# Reading a nanobody interface with a nucleotidyltransferase domain protein

The target is a nucleotidyltransferase domain-containing protein from an Anaerolineae bacterium. Its binding site spans helices, strands and loops, mixing charged and nonpolar side chains.

Target sequence: MTDSVRDHLGIDDLIKDKREAIIQLAAQYGASNVRVFGSVARGDANESSDIDLLIDQDWSRLSGWGGMALVVALEELLGRKVDVATVEELKPHIQKQALKEAVRL

Starting nanobody: QVQLVESGGGSVQAGGSLRLSCAASGSTSGIVRYGWFRQAPGKEREGVAALIVERGSTYYADSVKGRFTVSLDNAKNTVYLQMNSLKPEDTALYYCAAKDLSLSGYSVGSSWYYWGQGTQVTVSA

The predicted pose of the binder on its target:
Amino acid sequence: MTDSVRDHLGIDDLIKDKREAIIQLAAQYGASNVRVFGSVARGDANESSDIDLLIDQDWSRLSGWGGMALVVALEELLGRKVDVATVEELKPHIQKQALKEAVRL
Amino acid sequence: QVQLVESGGGSVQAGGSLRLSCAASGSTSGIVRYGWFRQAPGKEREGVAALIVERGSTYYADSVKGRFTVSLDNAKNTVYLQMNSLKPEDTALYYCAAKDLSLSGYSVGSSWYYWGQGTQVTVSA
Repeated sequence: MTDSVRDHLGIDDLIKDKREAIIQLAAQYGASNVRVFGSVARGDANESSDIDLLIDQDWSRLSGWGGMALVVALEELLGRKVDVATVEELKPHIQKQALKEAVRL
Repeated sequence: QVQLVESGGGSVQAGGSLRLSCAASGSTSGIVRYGWFRQAPGKEREGVAALIVERGSTYYADSVKGRFTVSLDNAKNTVYLQMNSLKPEDTALYYCAAKDLSLSGYSVGSSWYYWGQGTQVTVSA
């Protein structure tokens, strides 16, 4: 009998050696300054946690899926759900915490 | 859990104007971004405009800057696209989209893109 759920997971557990791949993929879709925030950045994620990424987006490069193509590609790369946000999309109190805990890739 | 319904499409001569509407209903409190997209026959769907709900910031594709304006009436949960100085190249099926983003750390947040069925815009030379 083994533990069924790992917890206290962080960047090294869930991003691993894929930092550069994430950055290159984001750039293809006009996204830069890729950072991790949320539970993964805090080191308190578990096996079911989404990976939360914070980006700067060049909106002049909107494509057919409006950034969904990036999310799908990241989920394929990372093998789990990924949520992508810009700072201006976040509510002010969430902004403050996200920026404080964000870890640049 | 969000439904988007576009309206306001139609036919117009080059140089004319149209205003598209996108009425959002359902669980709309989590929407953080609205977008307008378009797809012409035989071409890939492309982004036209985006609006960030929290800040009211707007962004446009280079091909429509200065001609198109996106806006939001929060009371009606309705997004508009005012299209001025229309060109034949603007002919396309126009879609409204919305992004729902939950960042509480508790929810299984997702980058949902809800899509409408589209409204046709045809611009004659």

All structures and outcomes here are computed rather than measured, and may be mistaken. Numbering is sequential along each chain, not an antibody scheme.

Substitutions are always in the nanobody. Each design is built on and compared with the best design so far, and its substitutions carry forward only if it ranks better. They come in pairs, so neither can be judged alone.

## 1. E54D + L101E

E54 in CDR2 rests against target K91 and P92, and L101 in CDR3 against target D83. What do a shorter acid and a new acid do?

Prediction: The design underperforms the start badly in silico, with no reliable pose. Aspartate may fall short of its partners, and glutamate may repel target D83.

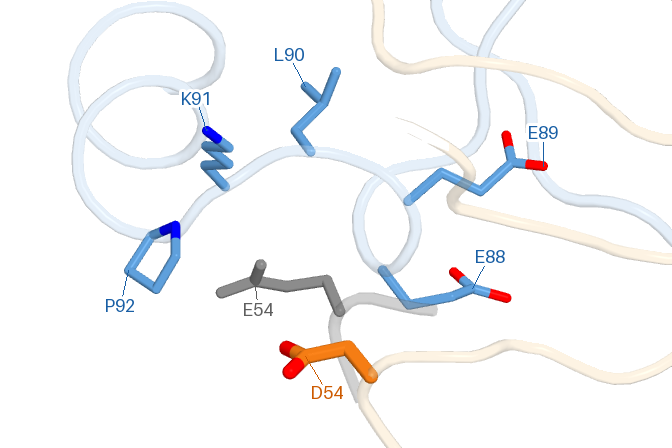
E54D beside target K91 and P92, with the old side chain gray, the new one orange and target residues blue. These views use one predicted model apiece and draw its polar contacts as dashes; a bond that most other predictions lack is treated as absent in the text.

## 2. G109I + S110Y

In CDR3, G109 and S110 both graze target D50 and D83, and S110 also brushes target K81. How do bulkier residues fare?

Prediction: The design ranks better and becomes the best design so far. I109 only skims target D50 and Y110 has no steady partner, but framework W115 gains contact with target M68. The benefit may be indirect, through the loop's shape.

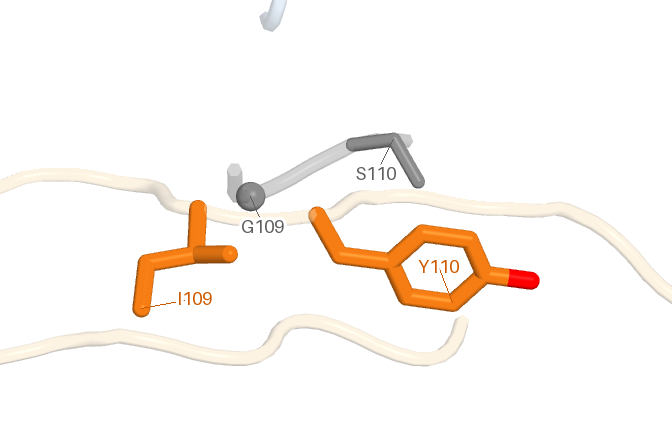
G109I and S110Y, with no target residue close enough to be drawn.

## 3. K99V + Y113R

In CDR3, K99 forms a salt bridge with target E89 and hydrogen-bonds to the target V84 backbone. Y113 lies against target G67 and M68. Can the charge move from one position to the other?

Prediction: This pair is expected to hurt greatly, and no dependable pose emerges. Valine cannot make lysine's polar bonds, and arginine probably suits the methionine patch poorly.

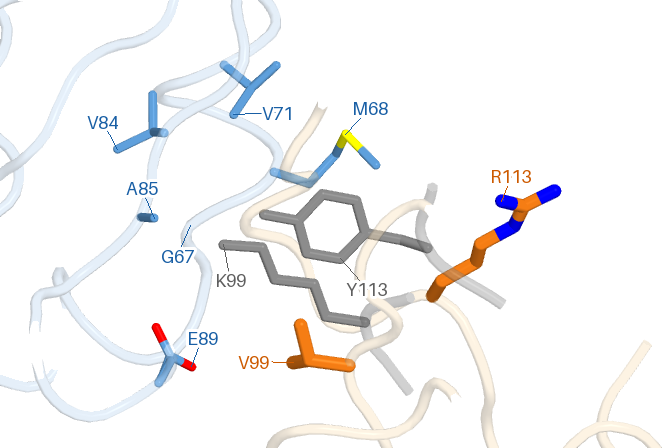
K99V and Y113R near target G67, M68, V84 and E89.

## 4. E54V + S111P

E54 now forms a salt bridge with target K91, while S111 in CDR3 hydrogen-bonds to target D83. What happens when both become nonpolar?

Prediction: The design comes out far behind, without a credible pose. Valine gives up the charge pair and proline cannot donate a hydrogen bond; either could matter.

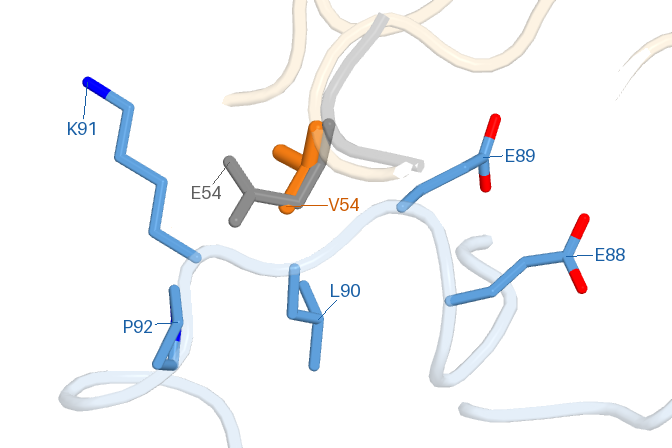
E54V near target K91 and P92.

## 5. S57F + L101K

S57 in CDR2 brushes target E88, and L101 now just reaches target A85 and L90. What do a ring and a positive charge bring?

Prediction: The design ranks far worse, and its placement is uncertain. The light original contacts explain little, though lysine may be unwelcome in nonpolar surroundings.

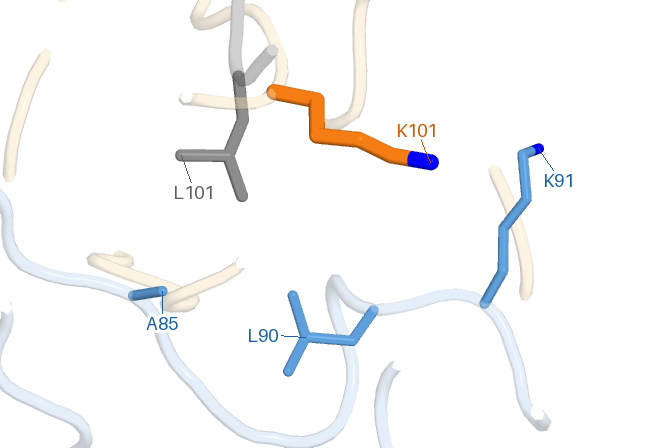
L101K near target A85, L90 and K91.

## 6. I52K + A97F

I52 in CDR2 nestles against target W59, E88 and E89. A97 in CDR3 has no steady target partner. How do lysine and phenylalanine fit?

Prediction: The design falls far behind, with no trustworthy pose. Despite the nearby acids, position 52 may need compact nonpolar packing. F97 could also crowd the nanobody itself.

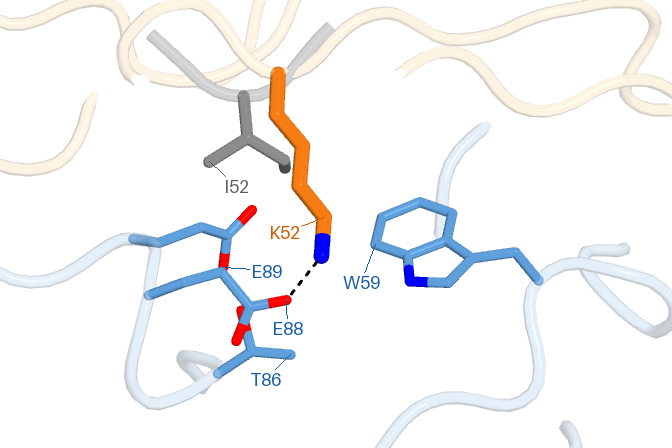
I52K near target W59, E88 and E89.

## 7. Y59L + A97G

Nanobody Y59 in CDR2 lies against target W59 and E88, hydrogen-bonding to the latter. A97 makes no lasting target contact. What follows from trimming both?

Prediction: The design underperforms by a wide margin in silico. L59 keeps target W59 but loses E88, plausibly because leucine is shorter and has no hydroxyl. G97 gains no partner, and nanobody Y106 loses target I94.

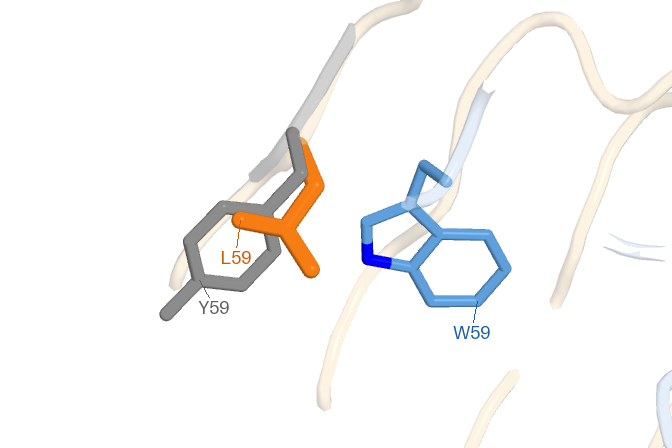
Y59L beside target W59.

## 8. R33S + Y59R

R33 in CDR1 rests on target W59 and forms a salt bridge with target E89. Nanobody Y59 contacts target W59 and E88. What if the arginine sits at 59 instead?

Prediction: The design ranks much worse. S33 hydrogen-bonds to target E89, while R59 touches target W59 and pairs with E88. However, the pose shifts, separating I52 from target W59 and E54 from target K91. The new bonds apparently cannot replace the original fit.

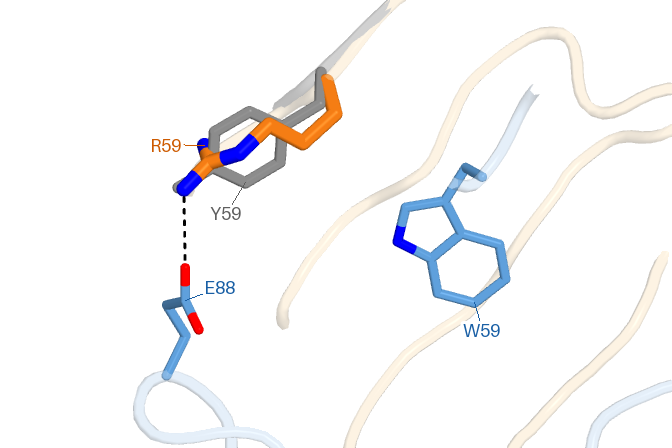
Y59R beside target W59 and E88.

## 9. S111Y + Y113S

S111 bonds to target D83, and Y113 covers target G67 and M68. Can they trade side chains?

Prediction: The swap is expected to hurt severely and yields no reliable pose. Tyrosine may be too large at 111, and serine too small at 113.

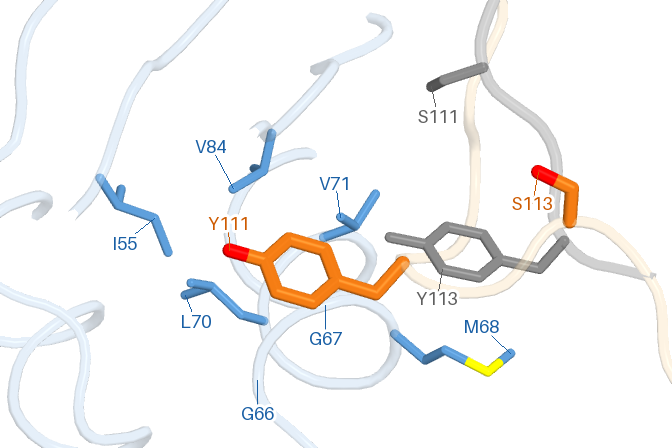
S111Y and Y113S near target G67, M68 and V71.

## 10. I52R + S111Y

I52 touches target W59, E88 and E89, and S111 bonds to target D83. What does enlarging both do?

Prediction: The design comes out well behind, with no convincing placement. Crowding at either position is a plausible cause.

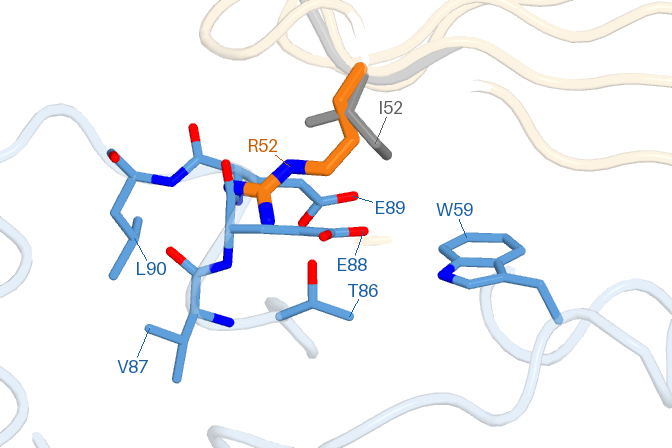
I52R near target W59, E88 and E89.

## 11. I52F + Y106E

I52 sits against target W59, E88 and E89, while Y106 in CDR3 leans on target I94 and Q97. How do phenylalanine and glutamate compare?

Prediction: The design ranks worse. F52 keeps the same partners, but E106 only grazes target R42. E54 loses target K91, and V108 loses target F37, as I109 gains that ring and L101 meets target E89. This rearrangement may cost more than it returns.

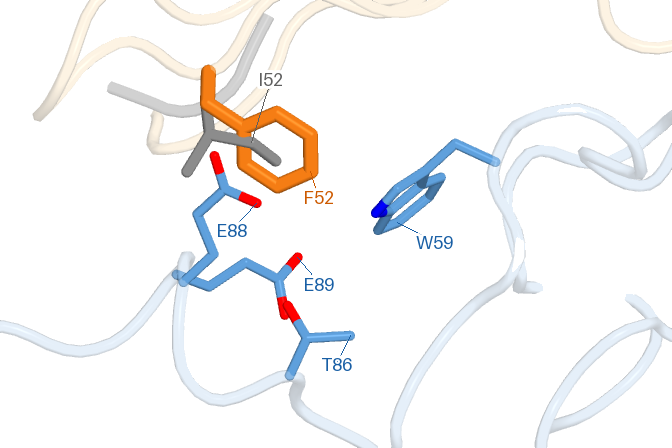
I52F beside target W59, E88 and E89.

## 12. Y106N + S111K

Y106 contacts target I94 and Q97, and S111 hydrogen-bonds to target D83. Do an amide and a lysine suit these spots?

Prediction: The design underperforms heavily in silico. N106 merely brushes target R42, Q97 and E101. K111 touches target D83 without a hydrogen bond or salt bridge, suggesting that opposite charge is not enough without suitable geometry.

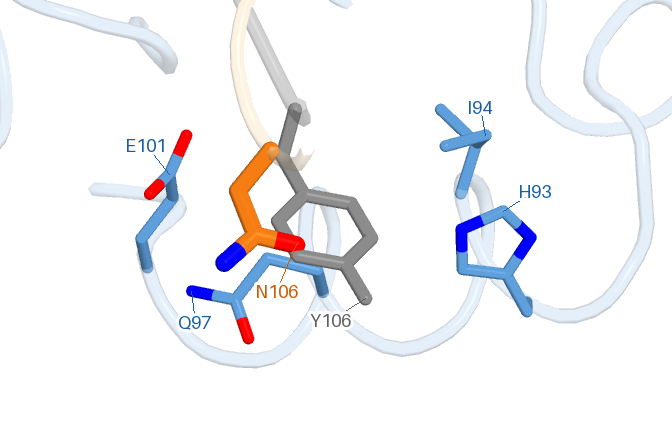
Y106N near target I94, Q97 and E101.

## 13. S107Y + Y113R

S107 in CDR3 hydrogen-bonds to target R42, and Y113 rests on target G67 and M68. What do tyrosine and arginine do here?

Prediction: The design ranks far worse. Y107 only skims target D50 and D83, and R113 has no steady partner. The pose shifts: E54 gains target P92 and S111 gains target M68, but Y106 and V108 lose their packing. CDR3 seems to have lost its seating.

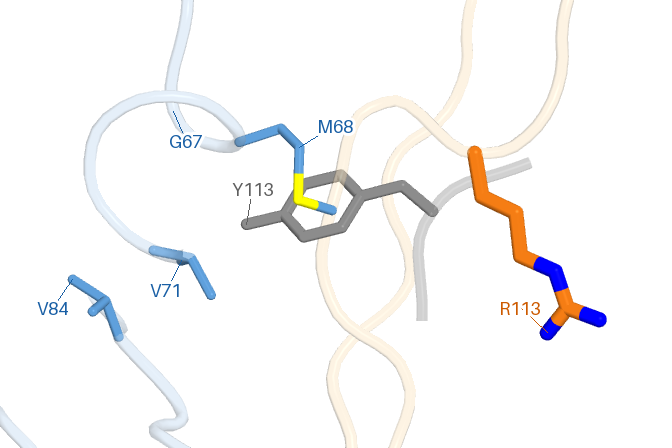
Y113R near target G67 and M68.

## 14. Y59L + Y106F

Nanobody Y59 touches target W59 and hydrogen-bonds to target E88, while Y106 meets target I94 and Q97. Do their hydroxyls matter?

Prediction: The pair is expected to hurt greatly, leaving no dependable pose. Y59L also appears in design 7, which casts suspicion on the lost bond to target E88 without clearing F106.

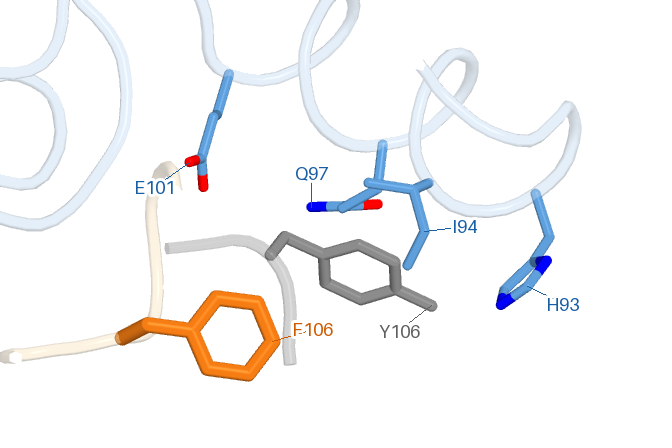
Y106F near target I94, Q97 and E101.

## 15. R33A + S111N

R33 engages target W59 and E89, and S111 bonds to target D83. Can alanine and asparagine stand in?

Prediction: The design lands far behind, and its pose is unresolved. Alanine offers neither arginine's reach nor its charge, a likely cost.

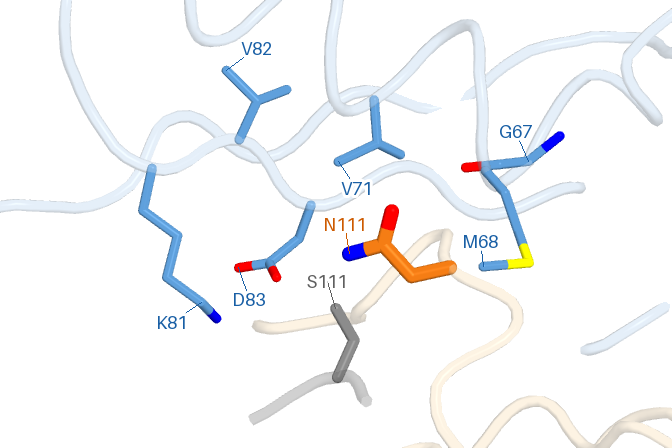
S111N near target M68, V71 and D83.

## 16. Y34L + K99R

Y34 in CDR1 has no steady target contact. K99 bonds to target E89 and the target V84 backbone. How do leucine and a different positive side chain fare?

Prediction: The design ranks much worse. R99 keeps both bonds but packs less against target E89, and L34 finds no partner. Y106 loses target I94, and Y113 loses target G67. Either substitution may displace CDR3, though these changes hardly explain so large a drop.

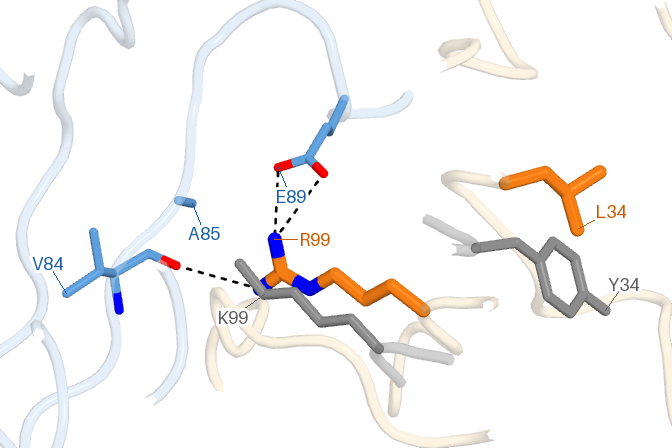
Y34L and K99R, with target V84, A85 and E89.

## 17. Y106S + Y110H

Y106 leans on target I94 and Q97, while Y110 has no steady partner. What do smaller polar residues do?

Prediction: The design outperforms in silico and becomes the best design so far. S106 hydrogen-bonds to target R42 and E101 and still touches Q97, while H110 grazes target K81 and D83. Serine's short hydroxyl may fit where glutamate and asparagine make only glancing contact, though H110 may contribute.

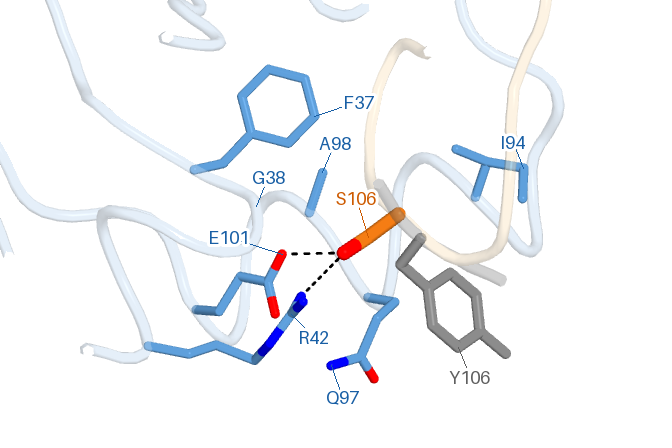
Y106S near target R42, Q97 and E101.

## 18. V108L + S111N

V108 in CDR3 packs against target F37, D52 and D83, with a backbone hydrogen bond to D52. S111 bonds to target D83 through both backbone and side chain. What does a little more bulk do?

Prediction: The design comes out behind. L108 keeps the packing but loses the backbone bond. N111 adds target V71 but keeps only its backbone bond to target D83. S106 loses target Q97 and E101, and W115 loses target M68, suggesting that the loop is nudged out of place.

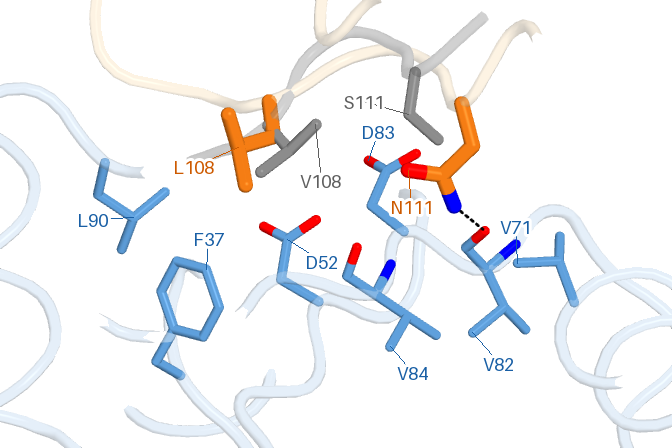
V108L and S111N near target F37, D52, V71 and D83.

## 19. R33L + Y113F

R33 touches target W59, pairs with target E89 and hydrogen-bonds to the target G66 backbone. Y113 covers target G66, G67 and M68. Is nonpolar packing enough?

Prediction: The design underperforms in silico. L33 keeps only target W59, and F113 keeps target G67 and M68. A50 gains target W59, but nanobody F37 and R45 lose target G64, and R45 also loses target W65. Losing arginine's polar bonds is a likely cost.

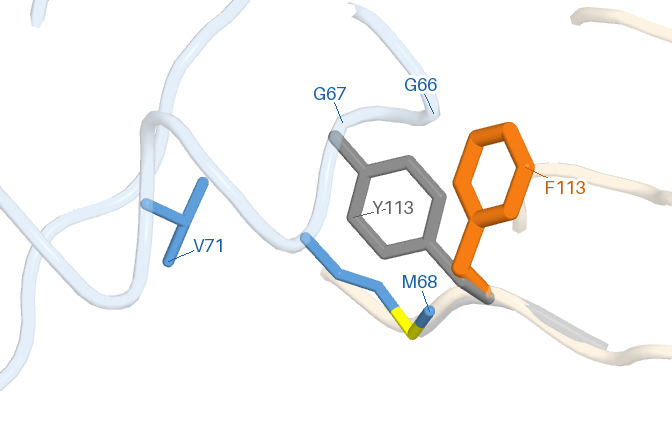
Y113F beside target G66, G67 and M68.

## The overall best design

Design 17 is the best, carrying Y106S + G109I + S110H relative to the start. It ranks far better than the starting nanobody, and its interface is predicted with confidence.

Final sequence: QVQLVESGGGSVQAGGSLRLSCAASGSTSGIVRYGWFRQAPGKEREGVAALIVERGSTYYADSVKGRFTVSLDNAKNTVYLQMNSLKPEDTALYYCAAKDLSLSGSSVIHSWYYWGQGTQVTVSA

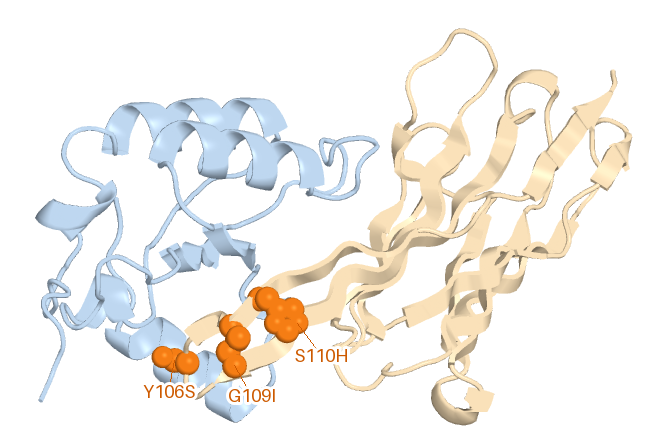
The final complex, with the target pale blue, the nanobody pale orange and side chains that differ from the start as orange spheres.

## What this target wants

Around target W59, E88 and E89, the predictions favor a nanobody that combines packing with well-placed polar groups: arginine at 33, compact nonpolar isoleucine at 52, tyrosine at 59 and lysine at 99. Glutamate at 54 lies beside target K91.

Along CDR3, they favor serine at 106 for target R42 and E101, valine at 108 for target F37 and D52, and serine at 111 for target D83. Nanobody Y113 and framework F37, R45 and W115 cover the target stretch from G64 to M68. Isoleucine at 109 and histidine at 110 are retained despite little direct contact.

The predictions disfavor removing the positive charges at 33 and 99, adding charge at 52, 101 or 113, replacing tyrosine at 59, and enlarging 108 or 111. These preferences are inferred from paired substitutions, but together they suggest that a charge complementing the target is no substitute for a side chain that fits.